A nanobody against a DUF960 family protein from Vagococcus

The starting design was a 119-residue nanobody that sat across a helical face and a neighbouring strand of its target, a DUF960 family protein from Vagococcus. Every structure and outcome described here is a computed prediction, not a laboratory measurement. Residues are numbered sequentially along each chain, without an antibody numbering scheme.

Target sequence: MFKNQDKRFITKGIDMRIPKEIQVVCWQLVDNLVKEKEVEVDYLQIFEFEKHQEEKLLITHRQEEPEYQKTYELKLEESIVNFDVSKLWLIDDGENQTMLLPTEY

Starting design: EVQLVESGGGLVQAGGSLRLFCAASGFNFSDSVFAWLRQAPGKRREWVALIIHSENTLYAKSVKDRFTISRDNAKNTVSLQMNSLKPEDTAIYFCAKLDLDDTIISFSWGQGTQVTVSS

Computed backbone of the complex, before any changes:
Amino acid sequence: MFKNQDKRFITKGIDMRIPKEIQVVCWQLVDNLVKEKEVEVDYLQIFEFEKHQEEKLLITHRQEEPEYQKTYELKLEESIVNFDVSKLWLIDDGENQTMLLPTEY
Amino acid sequence: EVQLVESGGGLVQAGGSLRLFCAASGFNFSDSVFAWLRQAPGKRREWVALIIHSENTLYAKSVKDRFTISRDNAKNTVSLQMNSLKPEDTAIYFCAKLDLDDTIISFSWGQGTQVTVSS
């Protein structure tokens, strides 16, 4: 899962609402999970965002089967941590890898 | 110990070209994601181009087909070729790198290099 980086797409909702910095971070965290082989990588990767004061963003990367969860702290000098989305998904359907909002599924 | 040093900026006439360079040290270059950003006077810093460790690239709409980001893993350099320059491209250009240290995510930035495009 998530091995072919040439087949990566984003939806209109992601393009309009998620800063490029956050998109890049999410793709990189999936790539790290694939590279490290700590767990079998599930087709659905879930990213949850929690604003911790105006300077810090907590990013929780998780999957359901096998269960995996890791929380990261991101500090940015810009106010891009104020975007209004709390969750996004990455889905590998065997042909394409897509970043989308849960409401776009 | 991460160091990013931009160079290649200067004054150029509209329609001209410049090539920016970013010398990188203090980390594993080939595993890293790099970007060029720019900041015009009185404006927010904006993303210009991205290059990932598999050499996939993304561009801002305003620079697509005019700018090309590239990397040289042997020389630990990231480059930005800028063609068909316009006065609105006038800005300080920054090289950036994504850092991931266990659970801490940050971006490292260089000092920037000035690009001025005269009409």

The binder's CDR3 ran along the strand, where its Thr103 and Ile105 formed backbone hydrogen bonds with target Glu73. Its Leu100, Ile105 and Phe107 covered a largely hydrophobic target patch that included Val25, Leu29, Tyr72 and Leu74. Binder Trp47 and Leu50 rested on the helical face, and CDR2 reached target Gln5. Salt bridges joined binder Asp31 and Asp102 to target Lys35 and Lys70, respectively.

(1) With Thr103→His and Phe107→Arg installed in CDR3, the mutant was predicted to be a far poorer binder than the starting design. Thr103 had lain against target Tyr72, and Phe107 against Glu21, Val25 and Leu76. The mutant could not be placed reliably. A charge beside hydrophobic residues or a bulkier ring beside the strand may have been responsible.

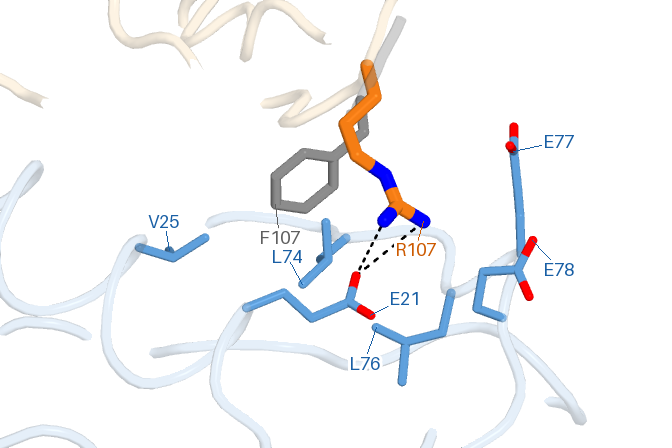
Phe107→Arg near target Glu21, Val25, Leu74 and Leu76, with the old side chain gray, the new one orange and target residues blue. Here and below, any dashes link polar atoms that lie close in one sampled model; only those that persist from model to model count as bonds in the text.

(2) The binder with Phe107→Trp alone outbound the starting design in the prediction and became the working design. Tryptophan kept the contact with target Glu21 but not those with Val25 and Leu76, so the contacts did not explain the gain. A large aromatic ring may simply have suited this edge of the patch.

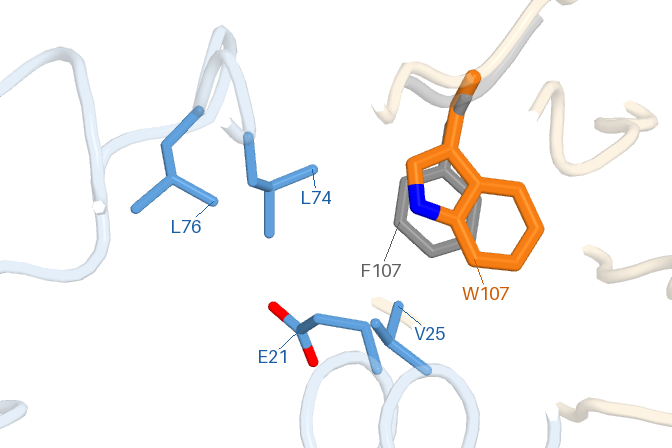
Phe107→Trp beside target Glu21, Val25, Leu74 and Leu76.

(3) Computationally, the mutant carrying Tyr59→Thr in CDR2 and Leu100→His in CDR3 bound far less favorably than the working design. Position 59 gave up only a glancing contact with target Lys20. His100 stayed against target Tyr72 and hydrogen-bonded to Asn32, but lost the leucine's contact with Leu29. That hydrophobic loss seemed the likelier cause, although neither mutation was tested alone.

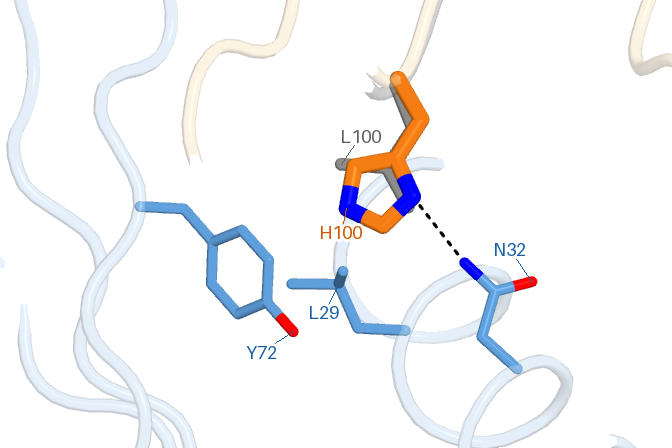
Leu100→His with target Leu29, Asn32 and Tyr72.

(4) With Thr103→Ser in CDR3, the binder was expected to bind less tightly. The backbone hydrogen bond to target Glu73 survived, but the packing against Tyr72 disappeared. Serine is threonine without its methyl group, which suggested that this small nonpolar contact was useful.

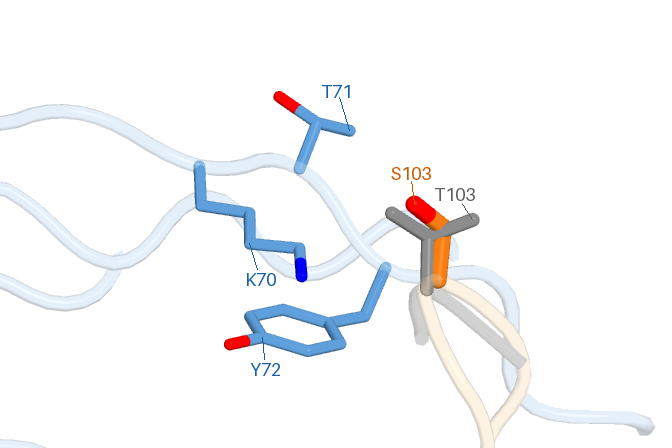
Thr103→Ser beside target Lys70, Thr71 and Tyr72.

(5) Leu50→Val in CDR2 left predicted binding about level with the working design. The shorter side chain still reached target Val24, and binder Glu55 gained a contact with target Asp6. Either aliphatic residue appeared adequate, and leucine was retained.

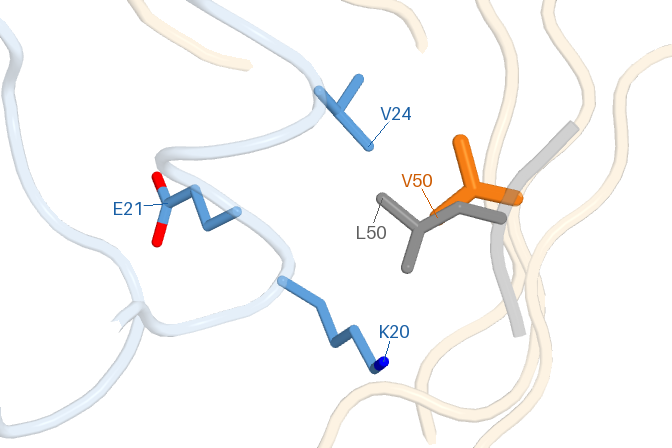
Leu50→Val with target Lys20, Glu21 and Val24.

(6) With His53→Gln in CDR2 and Ile105→Trp in CDR3, the mutant was modelled as a greatly inferior binder. His53 had hydrogen-bonded to target Gln5. Ile105 had nestled among target Val25, Leu29, Tyr72 and Leu74, its backbone bonded in the working design to both Glu73 and Lys75. No dependable binding arrangement emerged. Tryptophan was probably too large for the space between helix and strand, though its effect was not isolated.

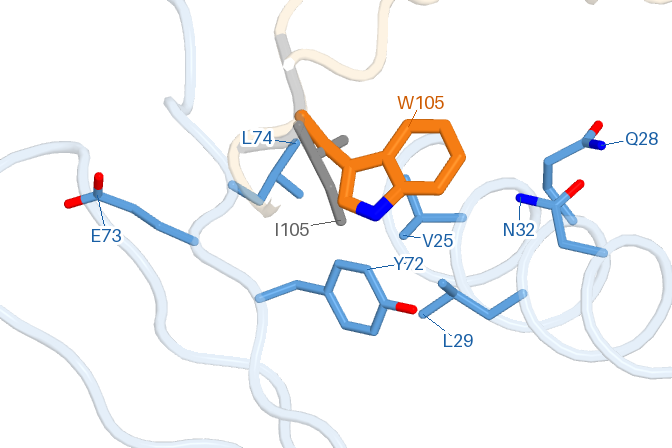
Ile105→Trp among target Val25, Leu29, Tyr72 and Leu74.

(7) The binder with Leu50→Ile in CDR2 and Ser106→Glu in CDR3 roughly matched the working design in predicted binding. Ile50 kept target Val24 and added Lys20, while position 106 went from grazing target Leu74 to grazing Lys75. The glutamate formed no salt bridge with that lysine, and neither mutation was kept.

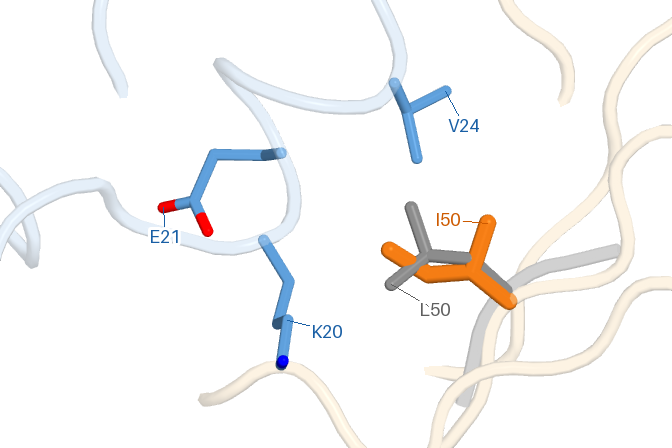
Leu50→Ile with target Lys20, Glu21 and Val24.

(8) In the computation, the mutant carrying Ile105→Asp bound much less favorably than the working design. Isoleucine had filled the hydrophobic patch while pairing with the target strand, whereas aspartate yielded no credible complex. This single mutation showed the importance of position 105, most likely because a carboxylate is costly to strip of water and bury among nonpolar side chains.

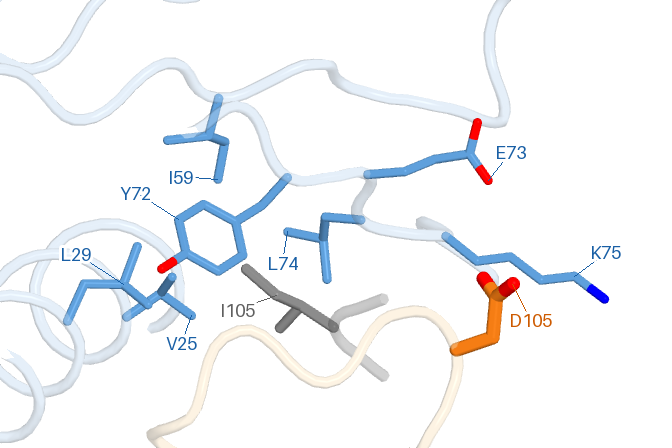
Ile105→Asp, laid onto the earlier design's pose, among target Val25, Leu29, Tyr72 and Leu74.

(9) With Leu100→Asp and Thr103→Gln in CDR3, the binder was expected to bind far less tightly. Asp100 exchanged packing on target Leu29 and Tyr72 for a hydrogen bond to Asn32. Gln103 kept its backbone bond to target Glu73 but moved from Tyr72 to Lys70. The binder shifted, and its Asp102 lost the salt bridge to Lys70. As in mutant 3, a bond to Asn32 seemed a poor substitute for hydrophobic contact, though either mutation could have contributed.

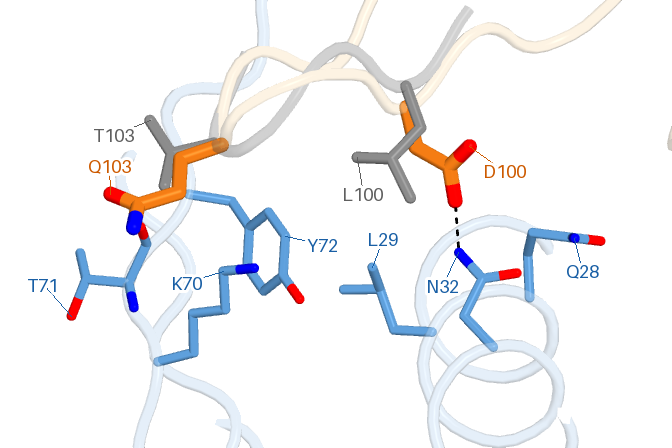
Leu100→Asp and Thr103→Gln with target Leu29, Asn32, Lys70 and Tyr72.

(10) Leu58→Gly in CDR2 left computed binding essentially flat and was not carried forward. The leucine had only brushed target Lys20, Gln23 and Val24, and glycine made no lasting contact. Binder Leu50 gained packing against Lys20, perhaps offsetting a small loss.

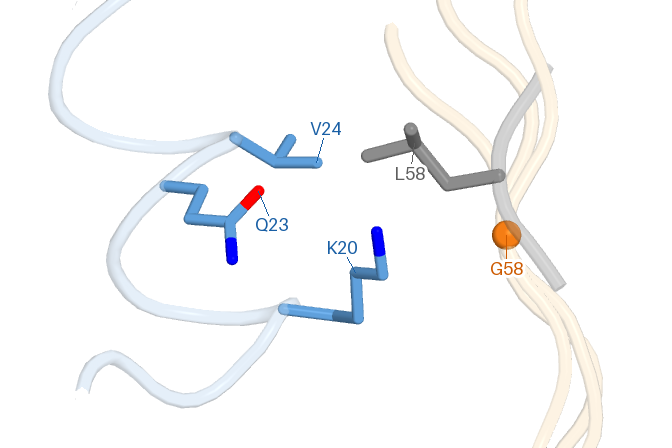
Leu58→Gly near target Lys20, Gln23 and Val24.

(11) With Asp31→Trp in CDR1 and Ile105→Lys in CDR3 installed, the mutant was predicted to be a much weaker binder. The mutations removed the salt-bridge partner of target Lys35 and put a charge where isoleucine had met the hydrophobic patch. The binder's placement became uncertain. In view of mutant 8, the lysine could plausibly have sufficed, but the cost of losing binder Asp31 remained unknown.

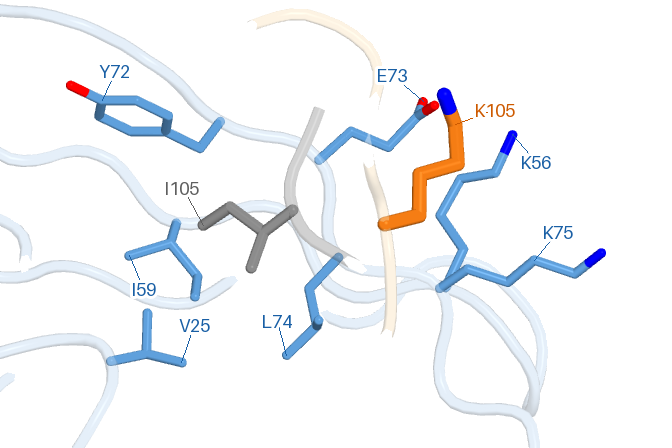
Ile105→Lys, laid onto the earlier design's pose, near target Val25, Tyr72, Glu73 and Leu74.

(12) The binder with His53→Ser in CDR2 approximately equalled the working design in modelled affinity. The hydrogen bond to target Gln5 vanished, and serine found no consistent partner. That bond apparently contributed little, as is common where water can take the partner's place. Histidine was retained.

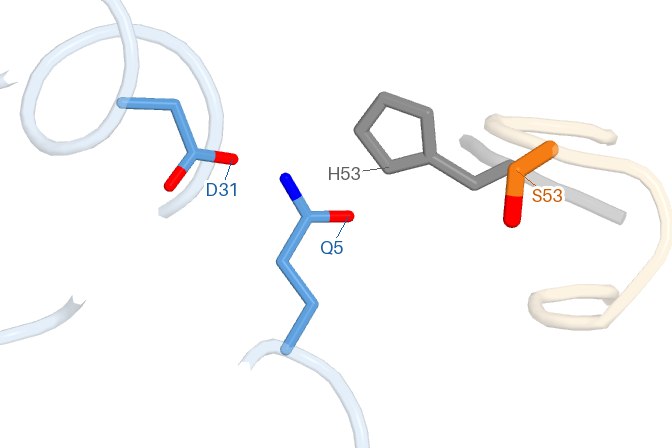
His53→Ser near target Gln5 and Asp31.

(13) Computationally, the mutant carrying Ser106→Asp in CDR3 bound comparably to the working design, and it was not adopted. Serine had only skimmed target Leu74, and aspartate made no regular contact. Binder Ile52 gained packing on target Trp27, while binder Ile105 lost its backbone bond to Lys75 and binder Trp109 its contact with Glu77. Together with mutant 7, this suggested that side chain 106 lay outside the buried patch.

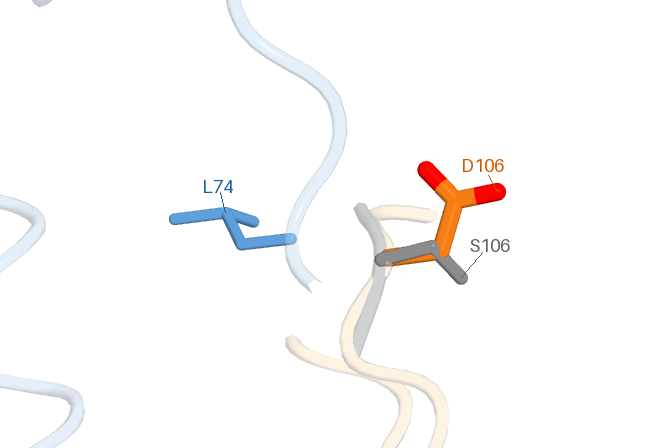
Ser106→Asp beside target Leu74.

(14) With Val33→Ser in CDR1, the binder was expected to bind more tightly, and this mutant became the working design. Valine had rested against target Gln28, whereas serine hydrogen-bonded to it, plausibly a better match for a polar amide. Binder Trp47 also gained a hydrogen bond to target Ser79, and binder Leu50 gained packing on Lys20 and Glu21. The same contacts with target Lys75 and Glu77 were lost as in mutant 13, so the gain may have reflected a wider adjustment.

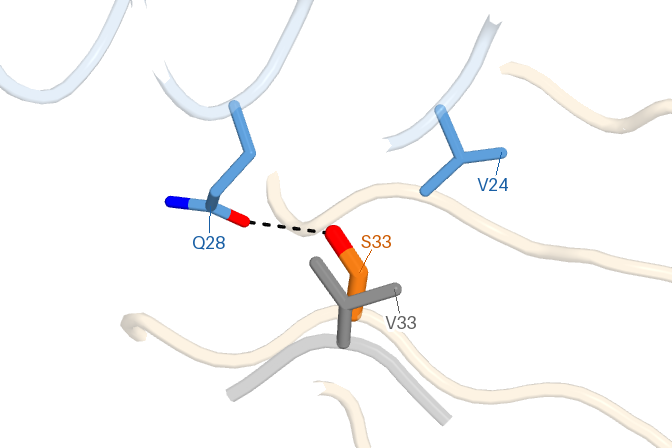
Val33→Ser with target Val24 and Gln28.

(15) His53→Ser with Ser54→Gly in CDR2 left predicted binding about unchanged from the new working design. His53, which by now packed against and hydrogen-bonded to the target's Asp31, gave way to a serine bonded to target Gln28. Glycine loosened the contact with target Gln5, and binder Trp47 lost its bond to Ser79. These polar contacts seemed exchangeable, and neither mutation was kept.

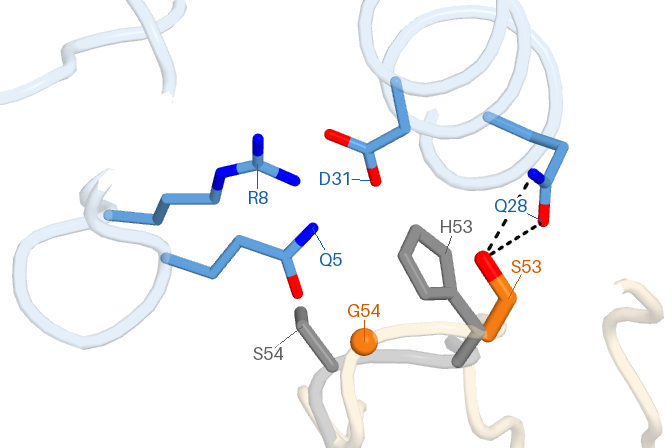
His53→Ser and Ser54→Gly with target Gln5, Arg8, Gln28 and Asp31.

(16) With Ile52→Leu in CDR2 and Leu100→Ile in CDR3 installed, the mutant was predicted to be a superior binder, and both mutations were kept. Position 52 lay against target Val24 and Trp27 before and after. Leu100 had by this stage contacted only target Leu29, whereas Ile100 reached Gln28, Leu29 and Tyr72. Binder Asn56 and Trp107 lost contacts with target Arg8 and Val24, respectively. Different branching at position 100 may have improved the fit, but the two mutations were not separated.

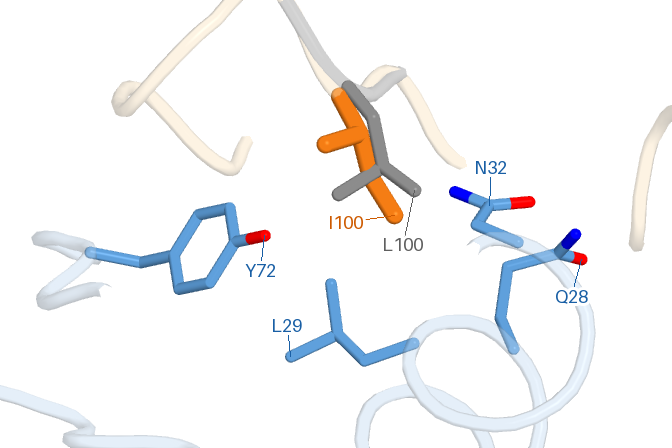
Leu100→Ile among target Gln28, Leu29, Asn32 and Tyr72.

Mutant 16 was the best design overall, combining Val33→Ser, Ile52→Leu, Leu100→Ile and Phe107→Trp. Its interface was modelled with confidence, and it was predicted to bind far better than the starting design.

Final design: EVQLVESGGGLVQAGGSLRLFCAASGFNFSDSSFAWLRQAPGKRREWVALILHSENTLYAKSVKDRFTISRDNAKNTVSLQMNSLKPEDTAIYFCAKLDIDDTIISWSWGQGTQVTVSS

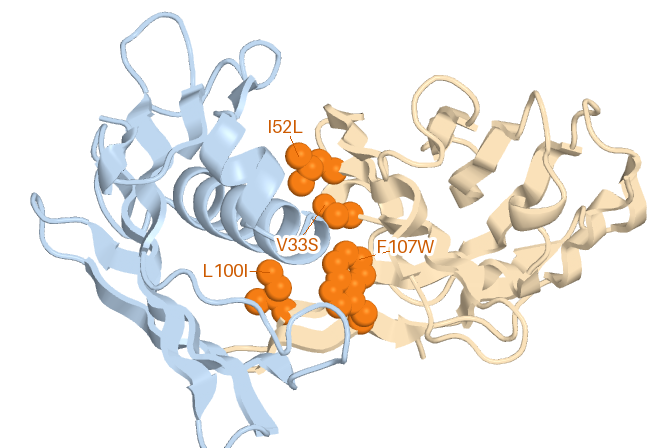
The final complex, with the target pale blue, the binder pale orange and side chains that differ from the start as orange spheres.

The predictions favored a binder whose CDR3 paired its backbone with target Glu73 and covered the hydrophobic patch between helix and strand. They preferred isoleucine at binder position 105, a branched aliphatic residue at 100, tryptophan over phenylalanine at 107, and threonine over serine at 103. On the helical face, they favored a small hydrogen-bonding residue at binder position 33, opposite target Gln28. The best design also retained aliphatic residues at 50 and 52 over target Val24, Trp47 against target Glu21, and both salt bridges, although the need for these was not tested separately.

Binder positions 53, 54, 58 and 106 tolerated the substitutions tried, without predicted gain. The changes to avoid were charge or great bulk at 105, polar residues at 100, larger residues at 103 and arginine at 107. Of these, only aspartate at 105 was examined alone, so the other cautions rest on paired mutations.